Designing an antibody against ribosomal protein bL21

How does an antibody grip a surface that is both oily and charged? Our site on large ribosomal subunit protein bL21 from Neorickettsia mixes leucine, valine and phenylalanine with lysine, arginine and glutamate. Nonpolar groups favor burial, while charges are costly to take out of water without a partner.

The target sequence is: MLAVVEQGSKQYLVRKGQVISVEKISAEPGKEVEISCVKCVLDEEARPHFGVGTVKAKVLAQERGEKLVIFKKRRRKNSRRRNGHRQYVTILRVTDVTL

The starting antibody Fv is: VH: QVQLQQSRAELARPGASVKMSCKASGYTFAKYSTQWVKQRPGQALEWIGYIFLKKGKLKNNQKFKDKATLTADKSSSTAYMQLSSLTSDDSAVYYCARFDLYDSYWGQGTTLTVSS VL: DIVLTQSPAILSVTPGDSVSLSCRASQSVLILLHWYQQRSHESPRLLITYADLLQSGIPSRFSGNGSGTDFTLNINSVETEDFGMYFCQQILGEDFTFGGGTKLEIK

Folding the sequences together gives this model.
Amino acid sequence: MLAVVEQGSKQYLVRKGQVISVEKISAEPGKEVEISCVKCVLDEEARPHFGVGTVKAKVLAQERGEKLVIFKKRRRKNSRRRNGHRQYVTILRVTDVTL
Amino acid sequence: QVQLQQSRAELARPGASVKMSCKASGYTFAKYSTQWVKQRPGQALEWIGYIFLKKGKLKNNQKFKDKATLTADKSSSTAYMQLSSLTSDDSAVYYCARFDLYDSYWGQGTTLTVSS
Amino acid sequence: DIVLTQSPAILSVTPGDSVSLSCRASQSVLILLHWYQQRSHESPRLLITYADLLQSGIPSRFSGNGSGTDFTLNINSVETEDFGMYFCQQILGEDFTFGGGTKLEIK
Repeated sequence: MLAVVEQGSKQYLVRKGQVISVEKISAEPGKEVEISCVKCVLDEEARPHFGVGTVKAKVLAQERGEKLVIFKKRRRKNSRRRNGHRQYVTILRVTDVTL
Repeated sequence: QVQLQQSRAELARPGASVKMSCKASGYTFAKYSTQWVKQRPGQALEWIGYIFLKKGKLKNNQKFKDKATLTADKSSSTAYMQLSSLTSDDSAVYYCARFDLYDSYWGQGTTLTVSS
Repeated sequence: DIVLTQSPAILSVTPGDSVSLSCRASQSVLILLHWYQQRSHESPRLLITYADLLQSGIPSRFSGNGSGTDFTLNINSVETEDFGMYFCQQILGEDFTFGGGTKLEIK
């Protein structure tokens, strides 16, 4: 089975055993969580099922994502510089995809 | 290995019927649907329908419901498509296929030519 | 019925050019969209599944992106073997419909 899940406005195609990096979820490494937004589950015949199905995952880590840096103009009077920021991400292993 | 072997090219007159075949090997035929697709020369792929023996399901694109009749024989692992009341618009290559979660498997195509 | 509209219909390029092919769905198909290549006189060949997953054996110059209604197939540095037809396919509905295709031809 495959599932389309949404976390932090991004969609992920997932199966049992897959590791994904998603927007931070408040859970300790080692805990199992249920993905709240399951858009559909694809059965073995590649047929989508909506409004049903469950995706469970184990939290592997809590990490900082890649830094996004937006370069500010230079050589100008009163120029301002925006700091780069990093999004925290949660590393998950999908443990179960069920209808 | 999954293979879909289609019957040979057909030549037919307007108003006739033809029946083409798609023999599956390398998998349990009844456990998967067999899809049919039409392609006229230089044109897009058109989905015709499928037959799925395990679930007893058959579905046709509404456009083809009076044109194409889909059948299958479990014992020979063969899907069939009969096209009726042929016109020149039915001249095309017809593919059978199996669409899976991760892959698609296509027959080599059967060319139908309808001419007077 | 889910309608897939591909553009442009014909794309004429010189080998080495980079191109993008568009597929637009009449309603959201989530990420349930596949891309096929079809060379002359051949069966369709699956390139990309689920909008962006490159199939085994497909060169890395092919990539896909998009979700919902707008999808793109990218070919970085077109090679002579890449000329042919390209189709998108949606798998959200029970009716696995295809787009009208884009012909990639040599300029």

Heavy-chain residues carry the prefix H:, light-chain residues L:, and target residues none; numbering is sequential along each chain. All structures and effects here come from computation, with no experiment behind them.

At the outset, L:I31, L:L32, L:Y50 and H:L101 cover a nonpolar patch formed by L2, V4, L13 and L42 on the target's strands. CDR-H2 meets E45 and R47, while CDR-L3 meets R47 and F50. Each new design is compared with the working design, the best one so far.

What happens when L:F96Y adds a hydroxyl in CDR-L3? The change is predicted to be neutral. The phenylalanine rests against R47, whereas the tyrosine only grazes it, and L:E94 gains a salt bridge to that arginine. Gain and loss may cancel, and the working design keeps phenylalanine.

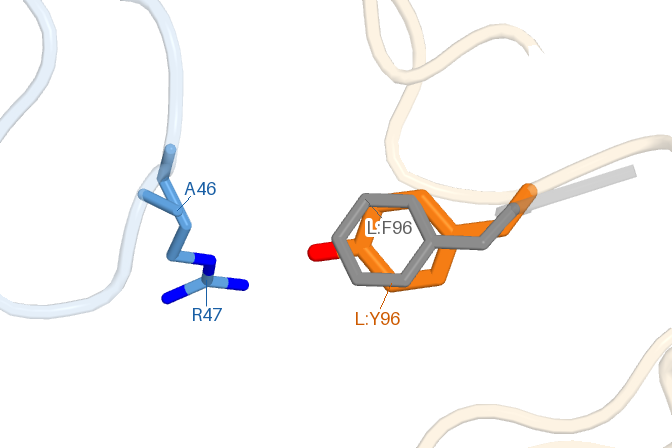
L:F96Y near A46 and R47, with the old side chain in gray, the new one in orange and target residues in blue. These views use one predicted model apiece and draw its polar contacts as dashes; the text follows the consensus of the predictions, so the two can differ.

What about an acid in CDR-H3, with H:Y102D? This design scores level with the working design and is set aside. The tyrosine's packing against L2 gives way to a salt bridge between aspartate and R15, apparently an even trade.

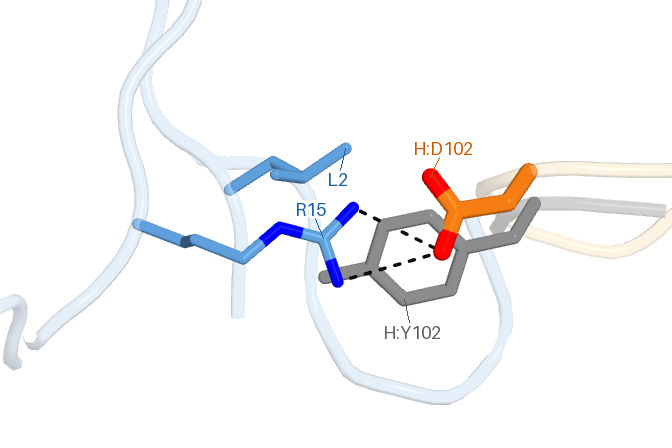
H:Y102D with target residues L2 and R15.

How does a positive charge fare in CDR-L2, through L:Y50R? Predicted binding is about the same, so tyrosine stays. The ring covers L2, L13 and L42, but arginine retains only L13, and the antibody shifts. H:L101 leaves L2 and L42, and H:F52 leaves E45. New contacts may compensate: H:L101 and H:Y102 reach L13, and L:L30 reaches C40.

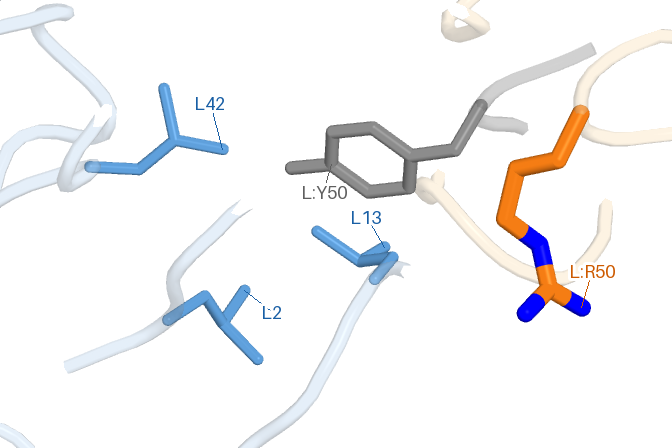
L:Y50R with target residues L2, L13 and L42.

What does H:K55Q do by removing a charge from CDR-H2? It is predicted to be neutral and is not kept. Lysine forms a salt bridge with E45, while glutamine finds no lasting partner. That bridge seems to contribute little, as is common when water competes for both charges.

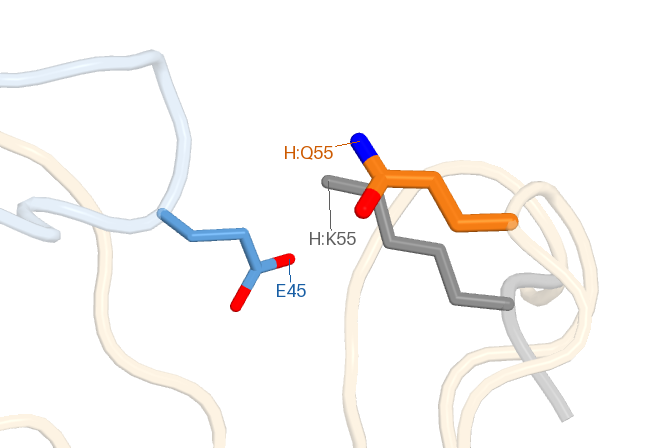
H:K55Q with target residue E45.

And proline in CDR-H3, with H:L101P? The design scores about the same, and leucine remains. Leucine touches L2, L42 and A46; the compact proline keeps only A46. L:Y50 also loses L2, while L:L32 gains P48. The contacts do not explain why so much lost packing costs so little.

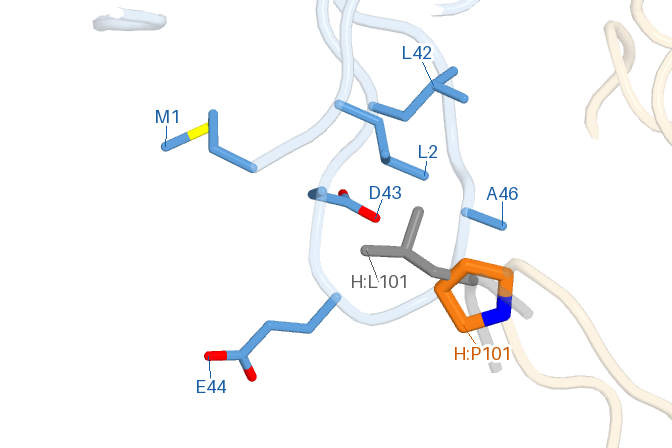
H:L101P with target residues M1, L2, L42, D43, E44 and A46.

What if H:Y50F and H:F52L alter CDR-H2 together? The pair is predicted to be neutral, and neither is adopted. Phenylalanine lies against R47 as tyrosine did, and leucine takes over the contact with E45. Both replacements can plausibly cover the carbon stems of these charged side chains.

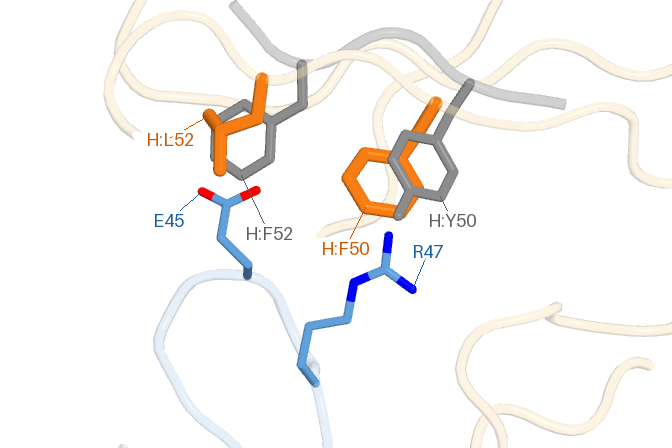
H:Y50F and H:F52L with target residues E45 and R47.

What comes of L:I31M in CDR-L1? This is a better predicted binder and becomes the working design. Isoleucine contacts V4 and L13; methionine holds both and extends to Q11 and Y12. Its longer, unbranched side chain probably follows the strand surface more closely while staying nonpolar.

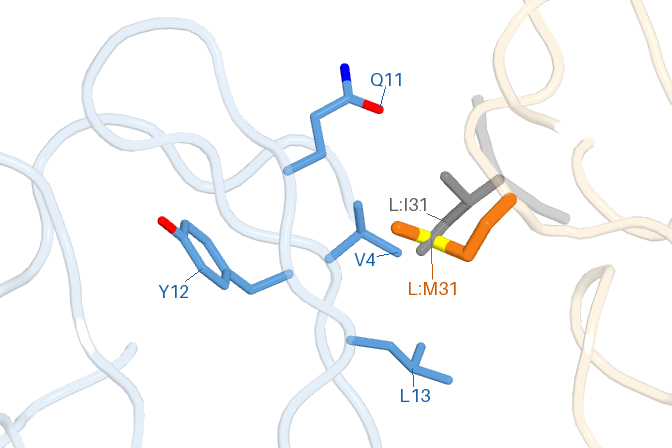
L:I31M with target residues V4, Q11, Y12 and L13.

Does moving a branch point matter, as L:I91L does in CDR-L3? Predicted binding is essentially unchanged, and isoleucine stays. It brushes L42, A46 and P48, and leucine brushes just the latter two. Elsewhere H:L101 gains M1, and H:Y50 loses a hydrogen bond to R47. Neither isomer appears to bear much load.

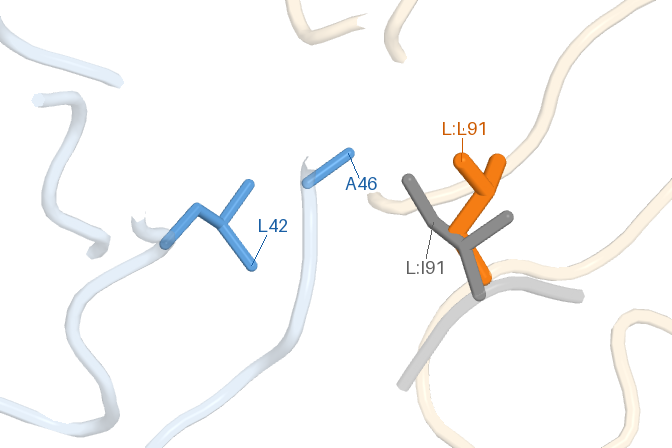
L:I91L with target residues L42 and A46.

How does L:Y50R behave now that L:M31 is present? It is predicted to bind more weakly and is dropped. Again arginine keeps L13, gives up L2 and L42, and the antibody moves. H:K55 packs against E45, H:K57 forms a salt bridge to it, and H:L101 reaches L13. However, H:F52 loses E45 and R47, and H:Y50 loses its hydrogen bond to R47. The same change was neutral earlier, so its cost seems to depend on the arrangement it disturbs.

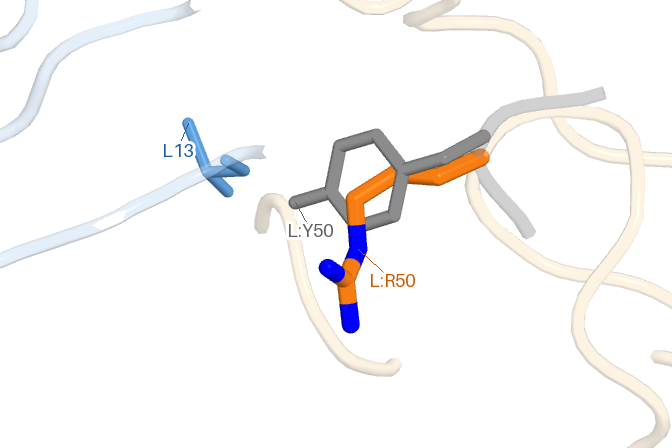
L:Y50R near L13, with the previous binder laid onto the new pose.

What does a ring do in CDR-L3, with L:L92Y? The design scores above the working design and replaces it. Both leucine and tyrosine contact the target's F50, and H:F52 loses its contact with R47. No new partner explains the gain, but a broad aromatic face may fit the phenylalanine better.

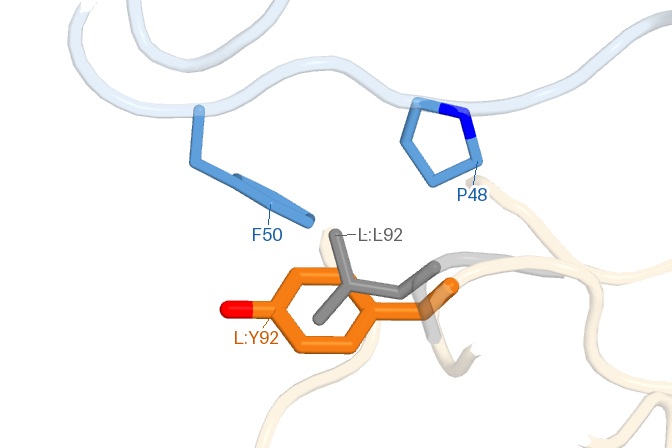
L:L92Y with target residues P48 and F50.

What if H:F52G and H:Y102D each remove a heavy-chain ring? Together they are predicted to be beneficial, and both are carried forward. Glycine gives up the packing against E45, and H:K57 now forms a salt bridge with that glutamate, perhaps because there is more room. H:D102 again trades L2 for a salt bridge to R15, and H:Y50 loses its hydrogen bond to R47. H:Y102D alone was neutral in the starting antibody, but H:F52G is not tried alone, so we cannot assign the credit.

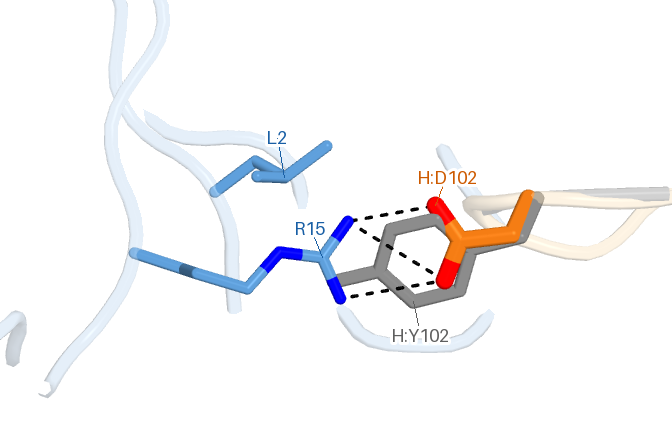
H:Y102D with target residues L2 and R15.

How do H:D100H in CDR-H3 and L:L30E in CDR-L1 fare together? The design is a far poorer predicted binder and is discarded. Beforehand, H:D100 only skims E44 and A46, while L:L30 lies against V4 and K39. Afterward, no reliable complex is predicted. Glutamate could in principle pair with K39, but it would also put a charge beside V4; alternatively, histidine may disturb CDR-H3. Either change, or both, could be responsible.

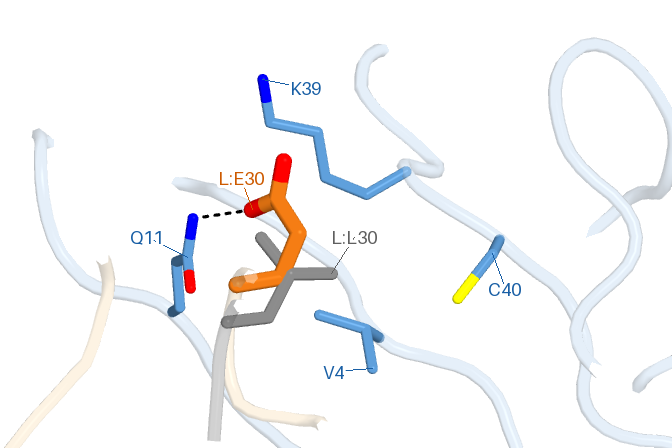
L:L30E with target residues V4, Q11, K39 and C40.

What happens when L:Y50F removes a hydroxyl from CDR-L2? The change is predicted to be deleterious, so tyrosine is retained. Phenylalanine still covers L2, L13 and L42 and adds A46. H:Y32 gains E45, while H:L101 loses L42. These contacts give no clear reason for the decline, though the hydroxyl may help seat the ring and its neighbors.

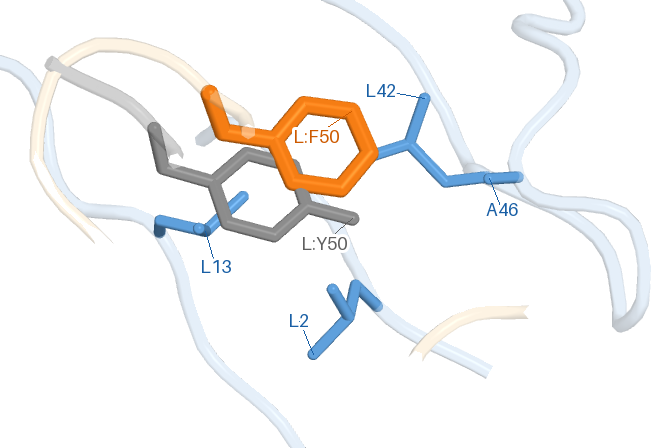
L:Y50F with target residues L2, L13, L42 and A46.

What about exchanging charge for hydrocarbon in CDR-H2, with H:K54I? The design scores on a par with the working design and is not adopted. Neither side chain holds a persistent contact with the target, which probably explains the indifference, although H:Y32 gains a contact with E45.

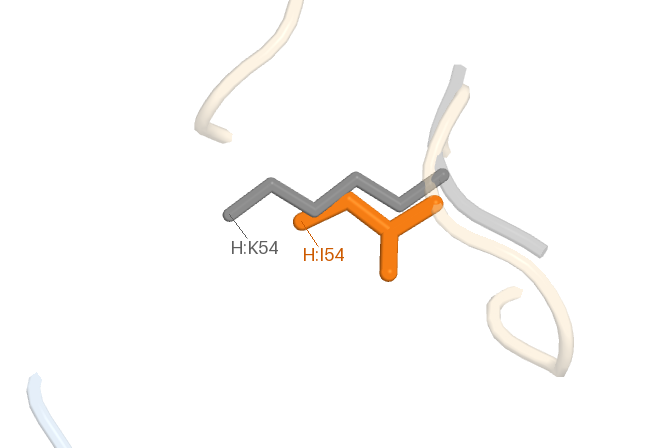
H:K54I, with no target residue close enough to be drawn.

And the opposite kind of exchange in CDR-L1, L:L32D? It is predicted to bind far more weakly and is rejected. Leucine sits against V4 and L42, and with aspartate the antibody has no dependable modelled placement. The likely reason is that a carboxylate here removes nonpolar packing and must shed water with no positive partner among those residues.

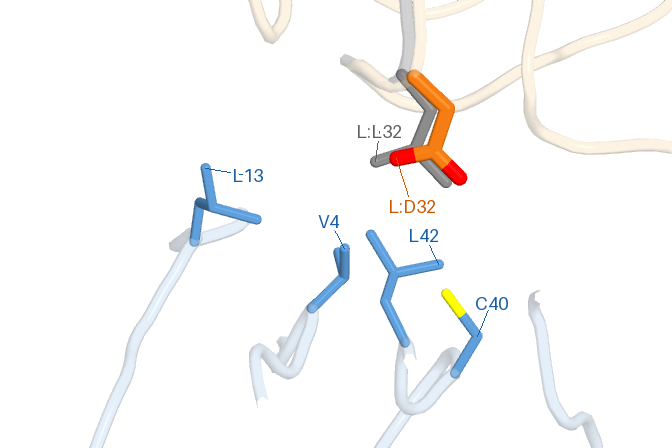
L:L32D laid onto the earlier design's pose, with target residues V4, L13, C40 and L42.

What follows when L:D95I removes an acid from CDR-L3? The predicted effect is neutral, and aspartate stays. Although the adjacent L:E94 engages R47, neither residue at this position makes sustained contact, so the new hydrocarbon presumably has nothing on the target to cover.

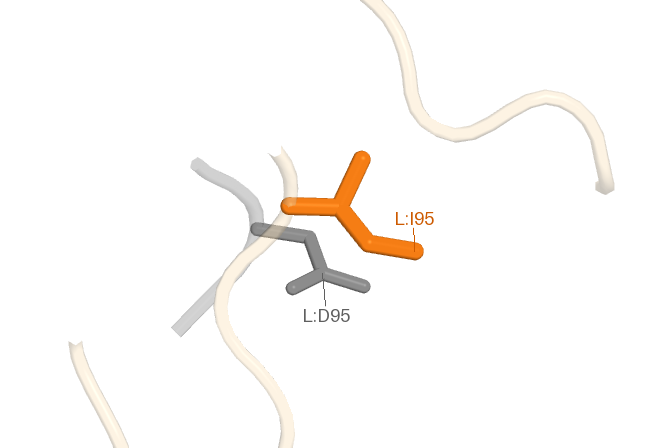
L:D95I, with no target residue close enough to be drawn.

Does H:L53M in CDR-H2 alter anything? The design scores about the same, and the change is left out. Neither leucine nor methionine settles against the target. Unlike at L:M31, there seems to be no surface within reach of the longer side chain.

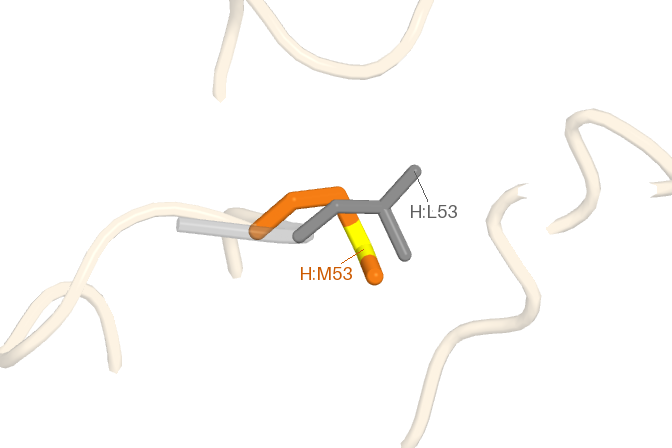
H:L53M, with no target residue close enough to be drawn.

What does L:G93S do by adding a small side chain to CDR-L3? It is predicted to be neutral, and glycine is kept. Both residues touch P48 only lightly, so the serine appears to fit without adding a useful interaction.

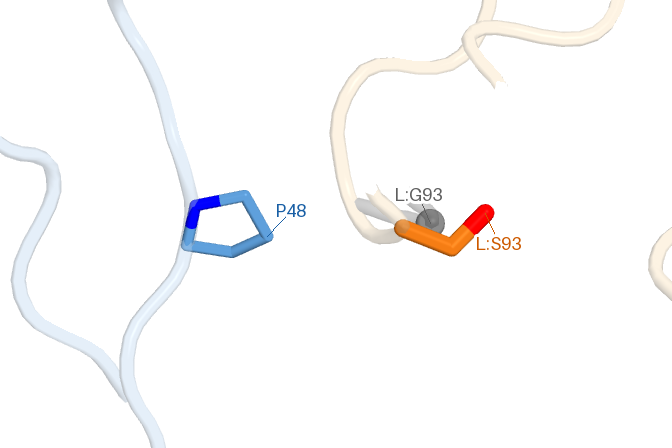
L:G93S with target residue P48.

The best design overall therefore carries L:I31M, L:L92Y, H:F52G and H:Y102D. It is a far better predicted binder than the starting antibody, and its interface is modelled with confidence.

Its sequence is: VH: QVQLQQSRAELARPGASVKMSCKASGYTFAKYSTQWVKQRPGQALEWIGYIGLKKGKLKNNQKFKDKATLTADKSSSTAYMQLSSLTSDDSAVYYCARFDLDDSYWGQGTTLTVSS VL: DIVLTQSPAILSVTPGDSVSLSCRASQSVLMLLHWYQQRSHESPRLLITYADLLQSGIPSRFSGNGSGTDFTLNINSVETEDFGMYFCQQIYGEDFTFGGGTKLEIK

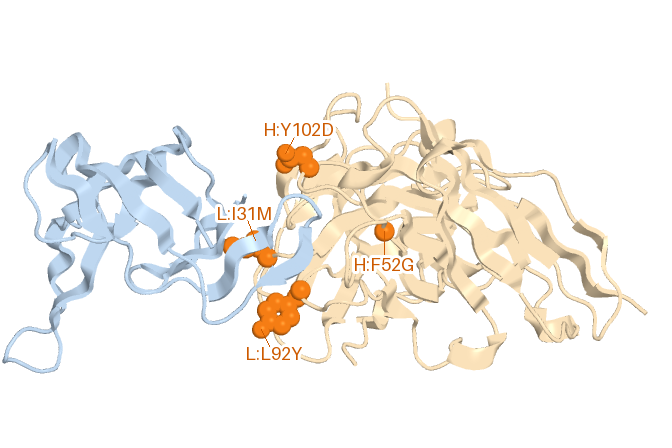
The whole final complex, with the target in pale blue, the binder in pale orange and side chains that differ from the start as orange spheres.

So what does this target want? The predictions favor nonpolar cover over L2, V4, L13 and L42: leucine at L:L32, a long flexible side chain at L:M31 that also reaches Q11, and tyrosine at L:Y50. L:L30 covers V4 and K39, and H:L101 spans M1, L2, L42, D43, E44 and A46, though proline was tolerated there in the starting antibody. Against the target's F50, the aromatic L:Y92 is favored over leucine.

Around that patch, the final model meets charges with suitable partners. H:D102 pairs with R15, while E45 takes a salt bridge from H:K57, alongside the small H:G52, and hydrogen bonds from H:S33. R47 lies against H:Y50 and receives a backbone hydrogen bond from L:E94. No single salt bridge is shown to be decisive.

The predictions argue against an acid at L:L32, against combining H:D100H with L:L30E, and against arginine or phenylalanine at L:Y50 in the improved designs. They offer little reward for the changes tried at H:L53, H:K54, L:I91, L:G93 and L:D95, where side chains hardly meet the target.